The target is a bacterial MmeI-like N-terminal domain-containing protein.

Target sequence: MALSWNEIRDRALTFSKEWADTSNEGADAKPFLVEFFNVFGVSRKKMASFEHRVKKLDAHDGYIDLLWKGNILIEMKSRGKSLDKAFTQAKDYLHGLKQHELPKYILVSDFETFRLHDLEEDSIVEFKLSELVQNVQHFASLLGYQKKVY

Starting minibinder sequence: LFKNPGEKKIIKRIARKLIKIISKIIKILDKKVYKLAKKGEKMTEKDRKLKNRLIFLIVKLLRIKGLNEEIVAL

In silico complex, binder last:
């Protein structure tokens, strides 16, 4: 059963408080992303691979932090690192994806700031973790795709 | 109006060249940002908007049917 928007907002508030005191241990990107999708009631079992291997345009290997094929690519950085660089790195990963794997969204985050790129509308939304409650609606299209079984 | 298989091949070739050119421009912008960061300065909003538009354009080029499968072969 899909969560109500009130439940999503309640979960977003809890999540934002839990992760507010960010450590520099960036190694926790997987637990962070699992808990992030739990805000929306999305099971990890329905998500794509963590650390998805791709061949970049320069022929070097790259590893995507999270790829939900055809839906969203997520690249995490340690707090304070450049999100502009993260978006460039995410773009470089796209060269290694098959047509049906290309995402509709790229999310880059350093645990504190979220920058959501809508690749179909050519738009960007940026907000802080503390503002997630007010910004959950930006993920509505993704929630629709999340309920389909592949 | 005939749609020639050679036209699909030419379109893919042009798209690959554009992706490479645009990627080089993005690298130049990234070098500029790196130099600014060493001085403690931030990327200008003009350059940020340009880079984002270039990345969005690369995505549109990558959506051309069959393009990515051929690029990966290298």

All structures and mutation effects described here came from computation, and none was measured in an experiment.

## Design 1: Glu70Val

Glu70Val, in the binder's second helix, was predicted to destabilize the complex. The glutamate had no steady partner on the target, and the valine only grazed target Lys98, so the contacts did not explain the decline. The starting sequence remained the working design.

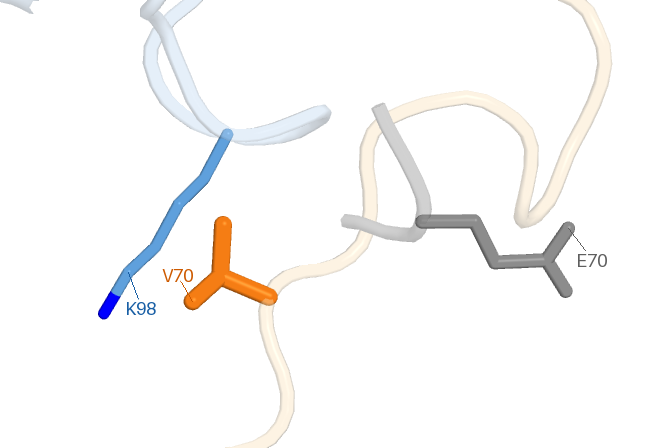
Glu70Val near target Lys98, with the old binder laid onto the new pose; in the close-ups the old side chain is gray, the new one orange and the target's residues blue. Throughout, dashed lines are the polar contacts of just the one model drawn; the description keeps to bonds found in a majority of the models.

## Design 2: Ile58Lys

Ile58Lys was expected to reduce affinity sharply. Ile58, in the second helix, had rested against target Lys91, whereas the mutant could not be placed on the target with confidence. Replacing a nonpolar neighbor of that lysine with another positive charge probably introduced repulsion. The mutation was dropped.

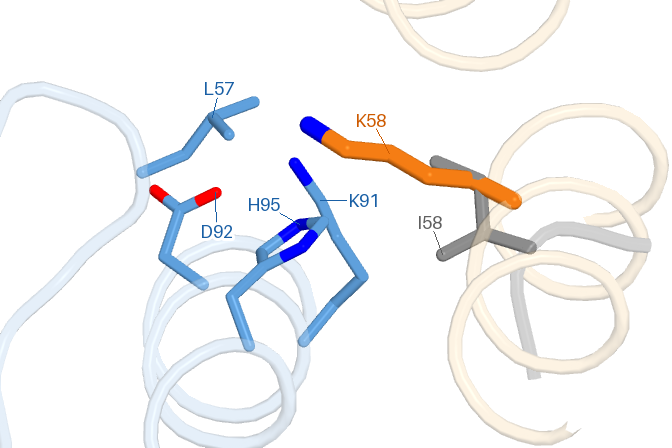
Ile58Lys near target Lys91, Asp92 and His95, with the variant laid onto the earlier pose.

## Design 3: Asp30Glu, Arg48Val, Ile58Leu

Together, Asp30Glu, Arg48Val and Ile58Leu were predicted to be very harmful, and no reliable binding mode emerged. In the working design, Asp30 of the first helix brushed target Thr88, Arg48 of the second formed a salt bridge with target Asp84, and Ile58 met target Lys91. Valine cannot form that bridge, but the two conservative mutations may also have contributed. None was kept.

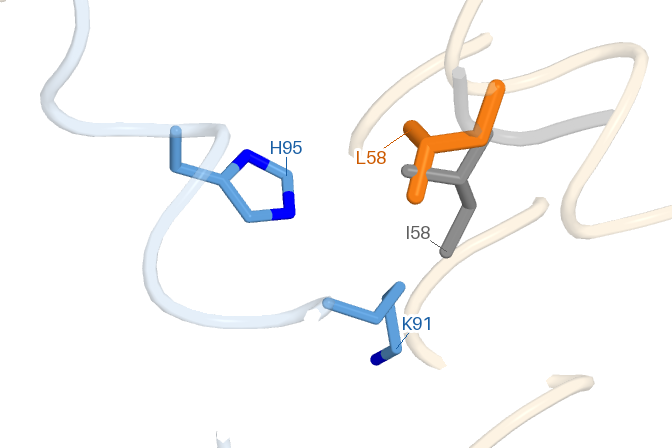
Ile58Leu beside target Lys91 and His95.

## Design 4: Met43Lys, Arg48Trp, Ile64His

The combination of Met43Lys, Arg48Trp and Ile64His was predicted to destabilize the complex severely. Met43, in the binder's loop, had lightly touched target Asp84, and Ile64 had only skimmed target Gln99. The clearest chemical loss was again Arg48's bridge to Asp84, here exchanged for a bulky neutral ring. With no trustworthy pose the cause stayed uncertain, and the set was discarded.

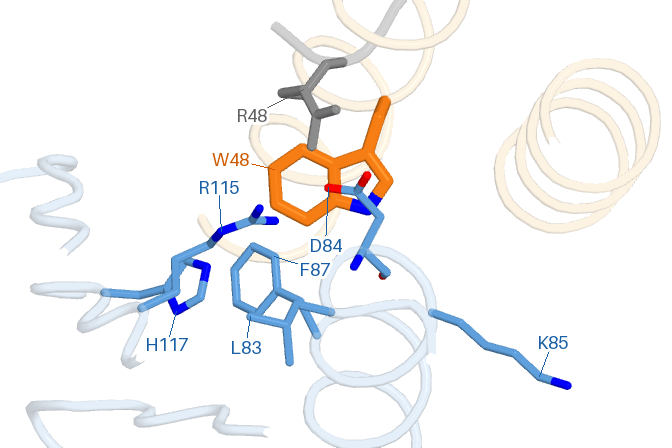
Arg48Trp near target Asp84, Phe87 and Arg115, with the variant laid onto the earlier pose.

## Design 5: Ile55Val, Ile58Lys, Arg63Leu

For Ile55Val, Ile58Lys and Arg63Leu, a large drop in affinity was expected. Ile55 had lain against target Phe87 and Lys91, and Arg63 had hydrogen-bonded to the target backbone at Pro103 and Leu119, which a leucine side chain cannot do. The mutant's placement was unresolved. Because Ile58Lys had been very damaging alone, this rejected design said little about the other two mutations.

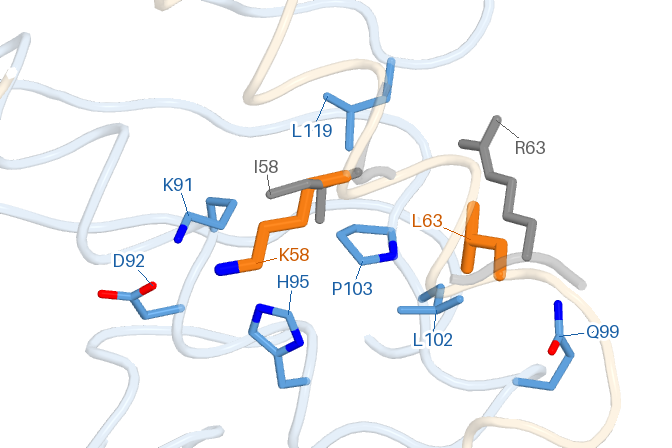
Arg63Leu and Ile58Lys near target Lys91, Pro103 and Leu119, with the variant laid onto the earlier pose.

## Design 6: Ile19Ser, Leu62Arg, Asn68Asp

Ile19Ser, Leu62Arg and Asn68Asp were jointly predicted to be highly harmful, leaving no dependable model of the complex. Binder Ile19 had barely reached the target, but Leu62 had nestled against target Leu94 and His95, and Asn68 had hydrogen-bonded to the target backbone at Leu94 and Leu97. Arginine may have brought charge into a nonpolar contact, and aspartate lacks asparagine's hydrogen-bond donor. These effects could not be separated, and the working design stood.

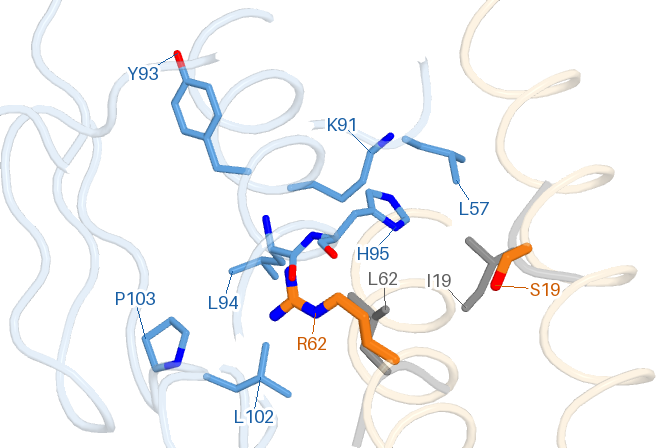
Leu62Arg and Ile19Ser near target Leu57, Leu94 and His95, with the variant laid onto the earlier pose.

## Design 7: Ile19Val, Asn52Phe, Ile71Met

A strong destabilization of the complex was predicted for Ile19Val, Asn52Phe and Ile71Met. Of these binder residues only Asn52, in the second helix, had made a substantial contact, with target Ile124. Phenylalanine may have been too large there, although the lack of a credible pose and the accompanying mutations left that unproven. All three were set aside.

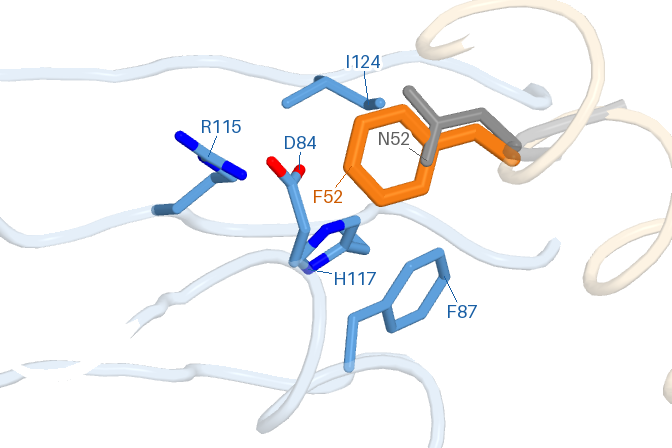
Asn52Phe near target Phe87, His117 and Ile124, with the variant laid onto the earlier pose.

## Design 8: Lys51His, Asn52Val, Val59Ala

Lys51His, Asn52Val and Val59Ala, all in the second helix, were expected to enhance affinity. His51 stayed against target Thr88 but gave up the lysine's hydrogen bonds to Thr88 and the Asp84 backbone. Val52 retained target Ile124 and also reached Phe87, plausibly because a compact nonpolar side chain suited that hydrophobic pair. Ala59 touched target Leu119 more lightly than valine had.

Elsewhere, binder Asp30 gained a salt bridge with target Lys91, despite approaching the like-charged Asp92, while Ile58 lost touch with Lys91. No single mutation could be credited, and all three entered the working design.

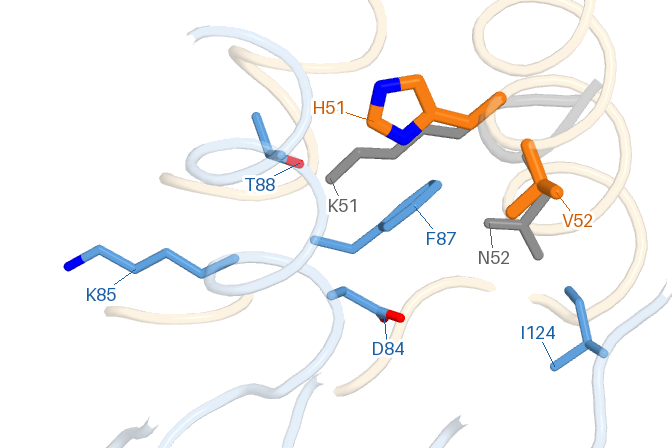
Lys51His and Asn52Val among target Asp84, Phe87, Thr88 and Ile124.

## Design 9: Phe56Lys

Phe56Lys was predicted to destabilize the complex greatly. The ring, in the second helix, had covered target His117, Leu119 and Asp122. Lysine kept Leu119 but otherwise turned to target Glu121, hydrogen-bonding to its backbone. Binder Lys60 also lost its salt bridge with target Asp122, and Leu62 left target Leu94. Despite the nearby acids, a flexible charged chain apparently could not replace the broad nonpolar ring, so Phe56 stayed.

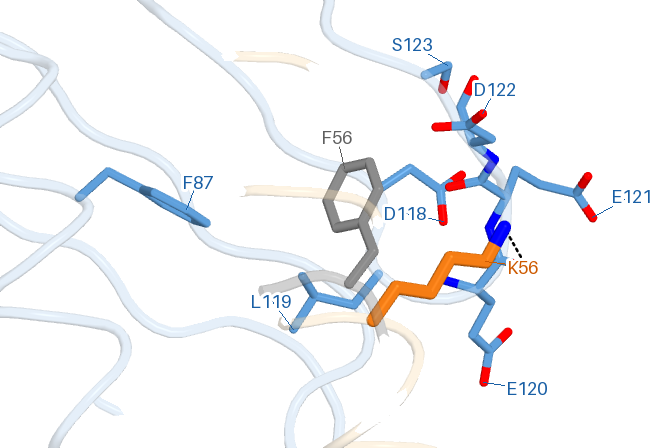
Phe56Lys beside target Leu119, Glu121 and Asp122.

## Design 10: Val52Ile

Val52Ile was predicted to be harmless but to bring no clear gain. Isoleucine met the same target residues, Phe87 and Ile124, suggesting room for an extra carbon but no reward for it. Binder Asp30 gained a hydrogen bond to target Thr88, while Arg63 lost a salt bridge to target Glu120. The working design kept valine.

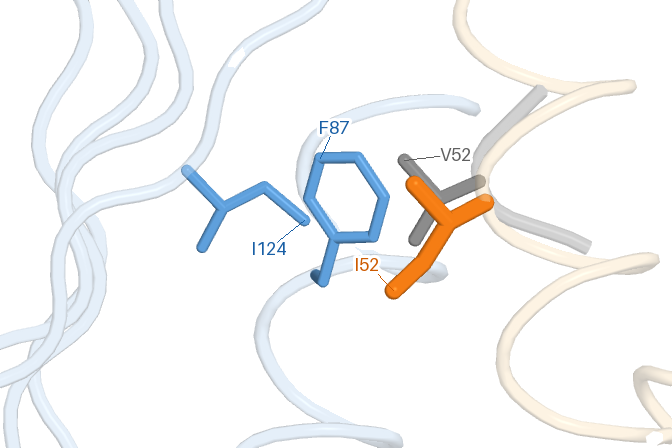
Val52Ile against target Phe87 and Ile124.

## Design 11: Glu70Val

Glu70Val, now made in the background of design 8, was predicted to stabilize the complex. Neither side chain had a steady target contact. Elsewhere, binder Tyr34 gained contact with target Gln89 and the Leu62 backbone bonded to target Gln99, while Arg63's bridge to target Glu120 disappeared. These indirect shifts did not clearly explain the reversal from design 1, and the effect seemed to depend on the surrounding sequence. Val70 was carried forward.

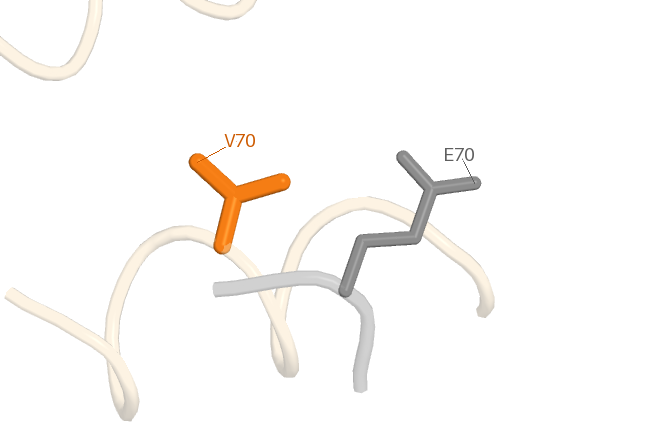
Glu70Val, with the old binder laid onto the new pose and no target residue close enough to be drawn.

## Design 12: Ile26Glu

With Ile26Glu, in the first helix, affinity was expected to fall steeply. Isoleucine had only grazed target Lys91, whereas glutamate formed a salt bridge with it and a hydrogen bond to target His95. However, the new charge sat near target Asp92, binder Phe56 came away from target His117 and Ile124, and Lys60 lost its bond to the target's Leu119 backbone. Repulsion and poorer seating of the second helix probably outweighed the new polar contacts. Ile26 was retained.

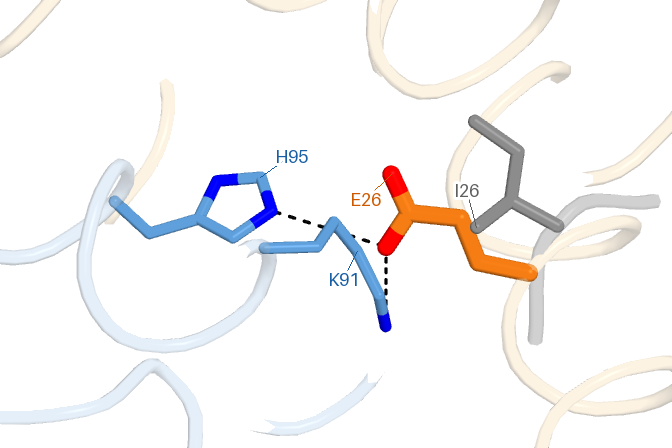
Ile26Glu beside target Lys91 and His95.

## Design 13: Met43Ile, Phe56Tyr, Lys60Tyr

Met43Ile, Phe56Tyr and Lys60Tyr were predicted to do severe harm as a group, and no convincing pose was found. Met43 had been peripheral, but Phe56 had spread across the target surface from His117 to Ile124. Lys60 had paired with target Asp122 and bonded to the backbone of Leu119 and Glu120. Losing that charge or burying a new hydroxyl at position 56 could each have been costly. The working design was unchanged.

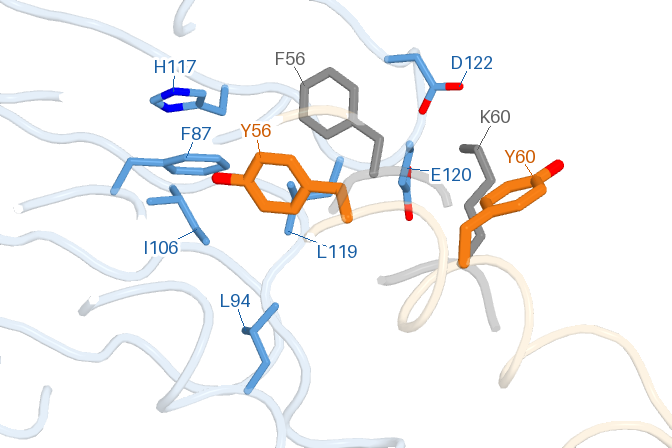
Phe56Tyr and Lys60Tyr near target His117, Leu119 and Asp122, with the variant laid onto the earlier pose.

## Design 14: Ile55Trp, Lys60Glu, Leu62Phe

Combining Ile55Trp, Lys60Glu and Leu62Phe was predicted to destabilize the complex heavily. Ile55 had fitted against target Phe87 and Lys91, and Leu62 against target Leu94 and Leu102, so larger rings may have crowded both sites. Glutamate at position 60 would also be expected to repel target Asp122, the lysine's former partner. Without a reliable structure these remained inferences, and the mutations were abandoned.

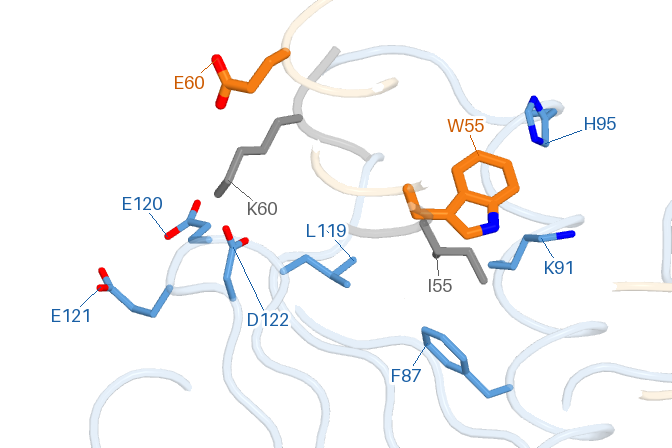
Ile55Trp and Lys60Glu near target Phe87, Lys91 and Asp122, with the variant laid onto the earlier pose.

## Design 15: Arg53Lys, Gly66Ala, Leu67Lys

An increase in affinity was expected from Arg53Lys, Gly66Ala and Leu67Lys. None of these second-helix positions had held a steady target contact. Lys53 still had none, but Ala66 and Lys67 both settled against target Gln99, as the backbones of binder Leu62 and Arg63 lost their hydrogen bonds to it. The added packing may have helped, as may alanine's greater helix propensity. The three were adopted together, with their individual shares unknown.

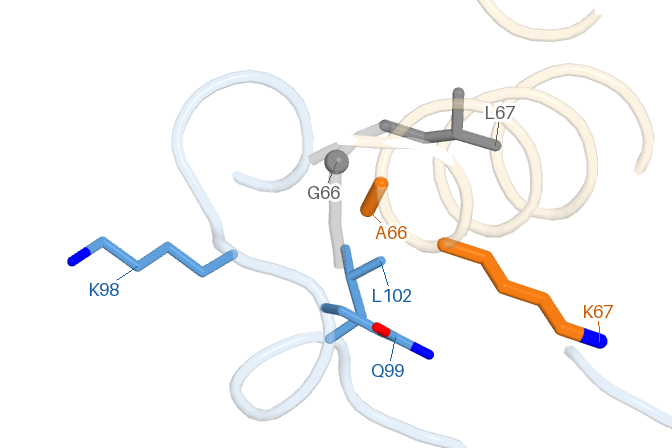
Gly66Ala and Leu67Lys near target Lys98, Gln99 and Leu102, with the old binder laid onto the new pose.

## Design 16: Ile22Leu, Ile28Pro, Ala37Thr

Ile22Leu, Ile28Pro and Ala37Thr, in the first helix, were predicted to be helpful. Positions 22 and 28 had no steady target contact before or after. Ala37 had skimmed target Ser82 and Lys85, whereas threonine lay against Lys85 and Thr88 and hydrogen-bonded to the latter. Binder Asp30 traded target Thr88 for a hydrogen bond to His95, and Tyr34 bonded to target Asp92.

Threonine's methyl and hydroxyl seemed to suit this partly polar surface, although proline might also have repositioned the helix. All three joined the working design.

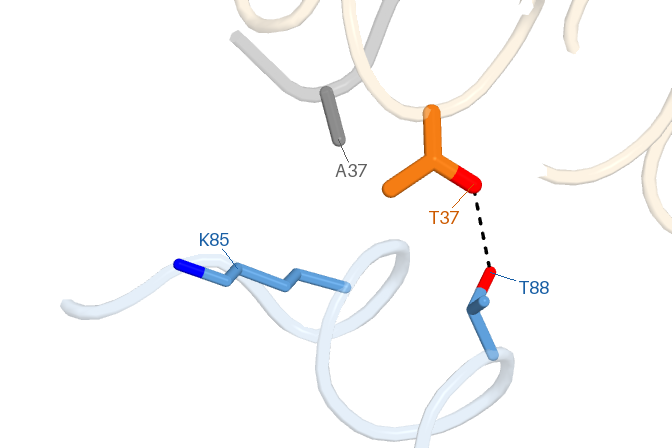
Ala37Thr beside target Lys85 and Thr88, with the old binder laid onto the new pose.

## Design 17: Val33Ile, Tyr34Met, Arg63Phe

Val33Ile, Tyr34Met and Arg63Phe were expected to reduce affinity drastically, and the binder could no longer be positioned reliably. Val33 and Tyr34 had both leaned on target Thr88. Methionine removed the hydroxyl that bonded to target Asp92, and phenylalanine could not reproduce Arg63's bond to the target's Pro103 backbone. Either loss may have mattered, and the set was not kept.

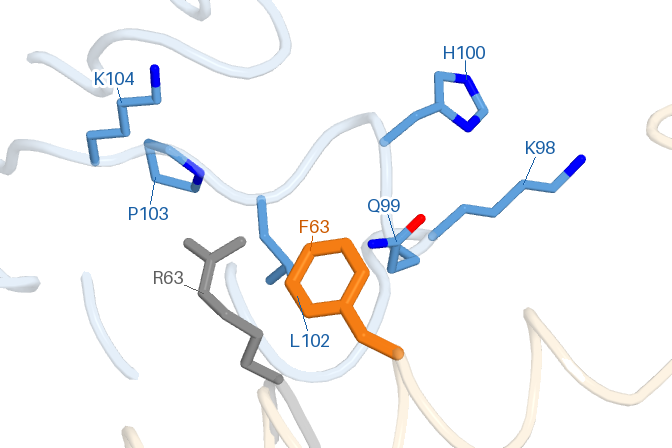
Arg63Phe near target Gln99, Leu102 and Pro103, with the variant laid onto the earlier pose.

## What the predictions favored

Design 16 was the best overall, with a confidently modelled interface and a predicted affinity far above that of the start.

Final sequence: LFKNPGEKKIIKRIARKLIKILSKIIKPLDKKVYKLTKKGEKMTEKDRKLHVKLIFLIAKLLRIKAKNEVIVAL

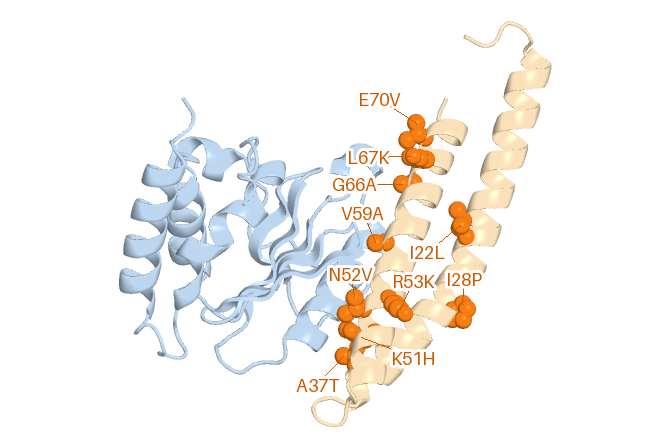
The whole final complex, with the target pale blue, the binder pale orange and side chains that differ from the start as orange spheres.

The predictions favored a mostly nonpolar face on the binder's second helix. Val52 met target Ile124, with isoleucine serving equally well. Ile55 and Ile58 lay against target Lys91, with Ile55 also reaching Phe87. Phe56 covered target His117, Leu119, Asp122 and Ile124, the small Ala59 met Leu119, and Leu62 met Leu94 and His95.

Around this core, the models favored positive charges at binder positions 48 and 60, facing target Asp84 and Asp122, and a hydrogen-bond donor at 63 for the target's Pro103 backbone. Binder Asp30 paired with target Lys91, Tyr34 bonded to target Asp92, and Thr37 and His51 bonded to target Thr88. Ala66, Lys67 and Val70 gathered around target Gln99. Support for these rim positions came mostly from modelled contacts and grouped mutations.

The clearest things to avoid were lysine at binder position 56 or 58 and glutamate at 26, each predicted to be very harmful alone. Large rings at 52, 55 or 62 and replacement of Arg48, Lys60 or Arg63 were also disfavored, though only in combination with other mutations. Overall, the predictions favored preserving the second helix's nonpolar fit and extending it with modest contacts at the edges.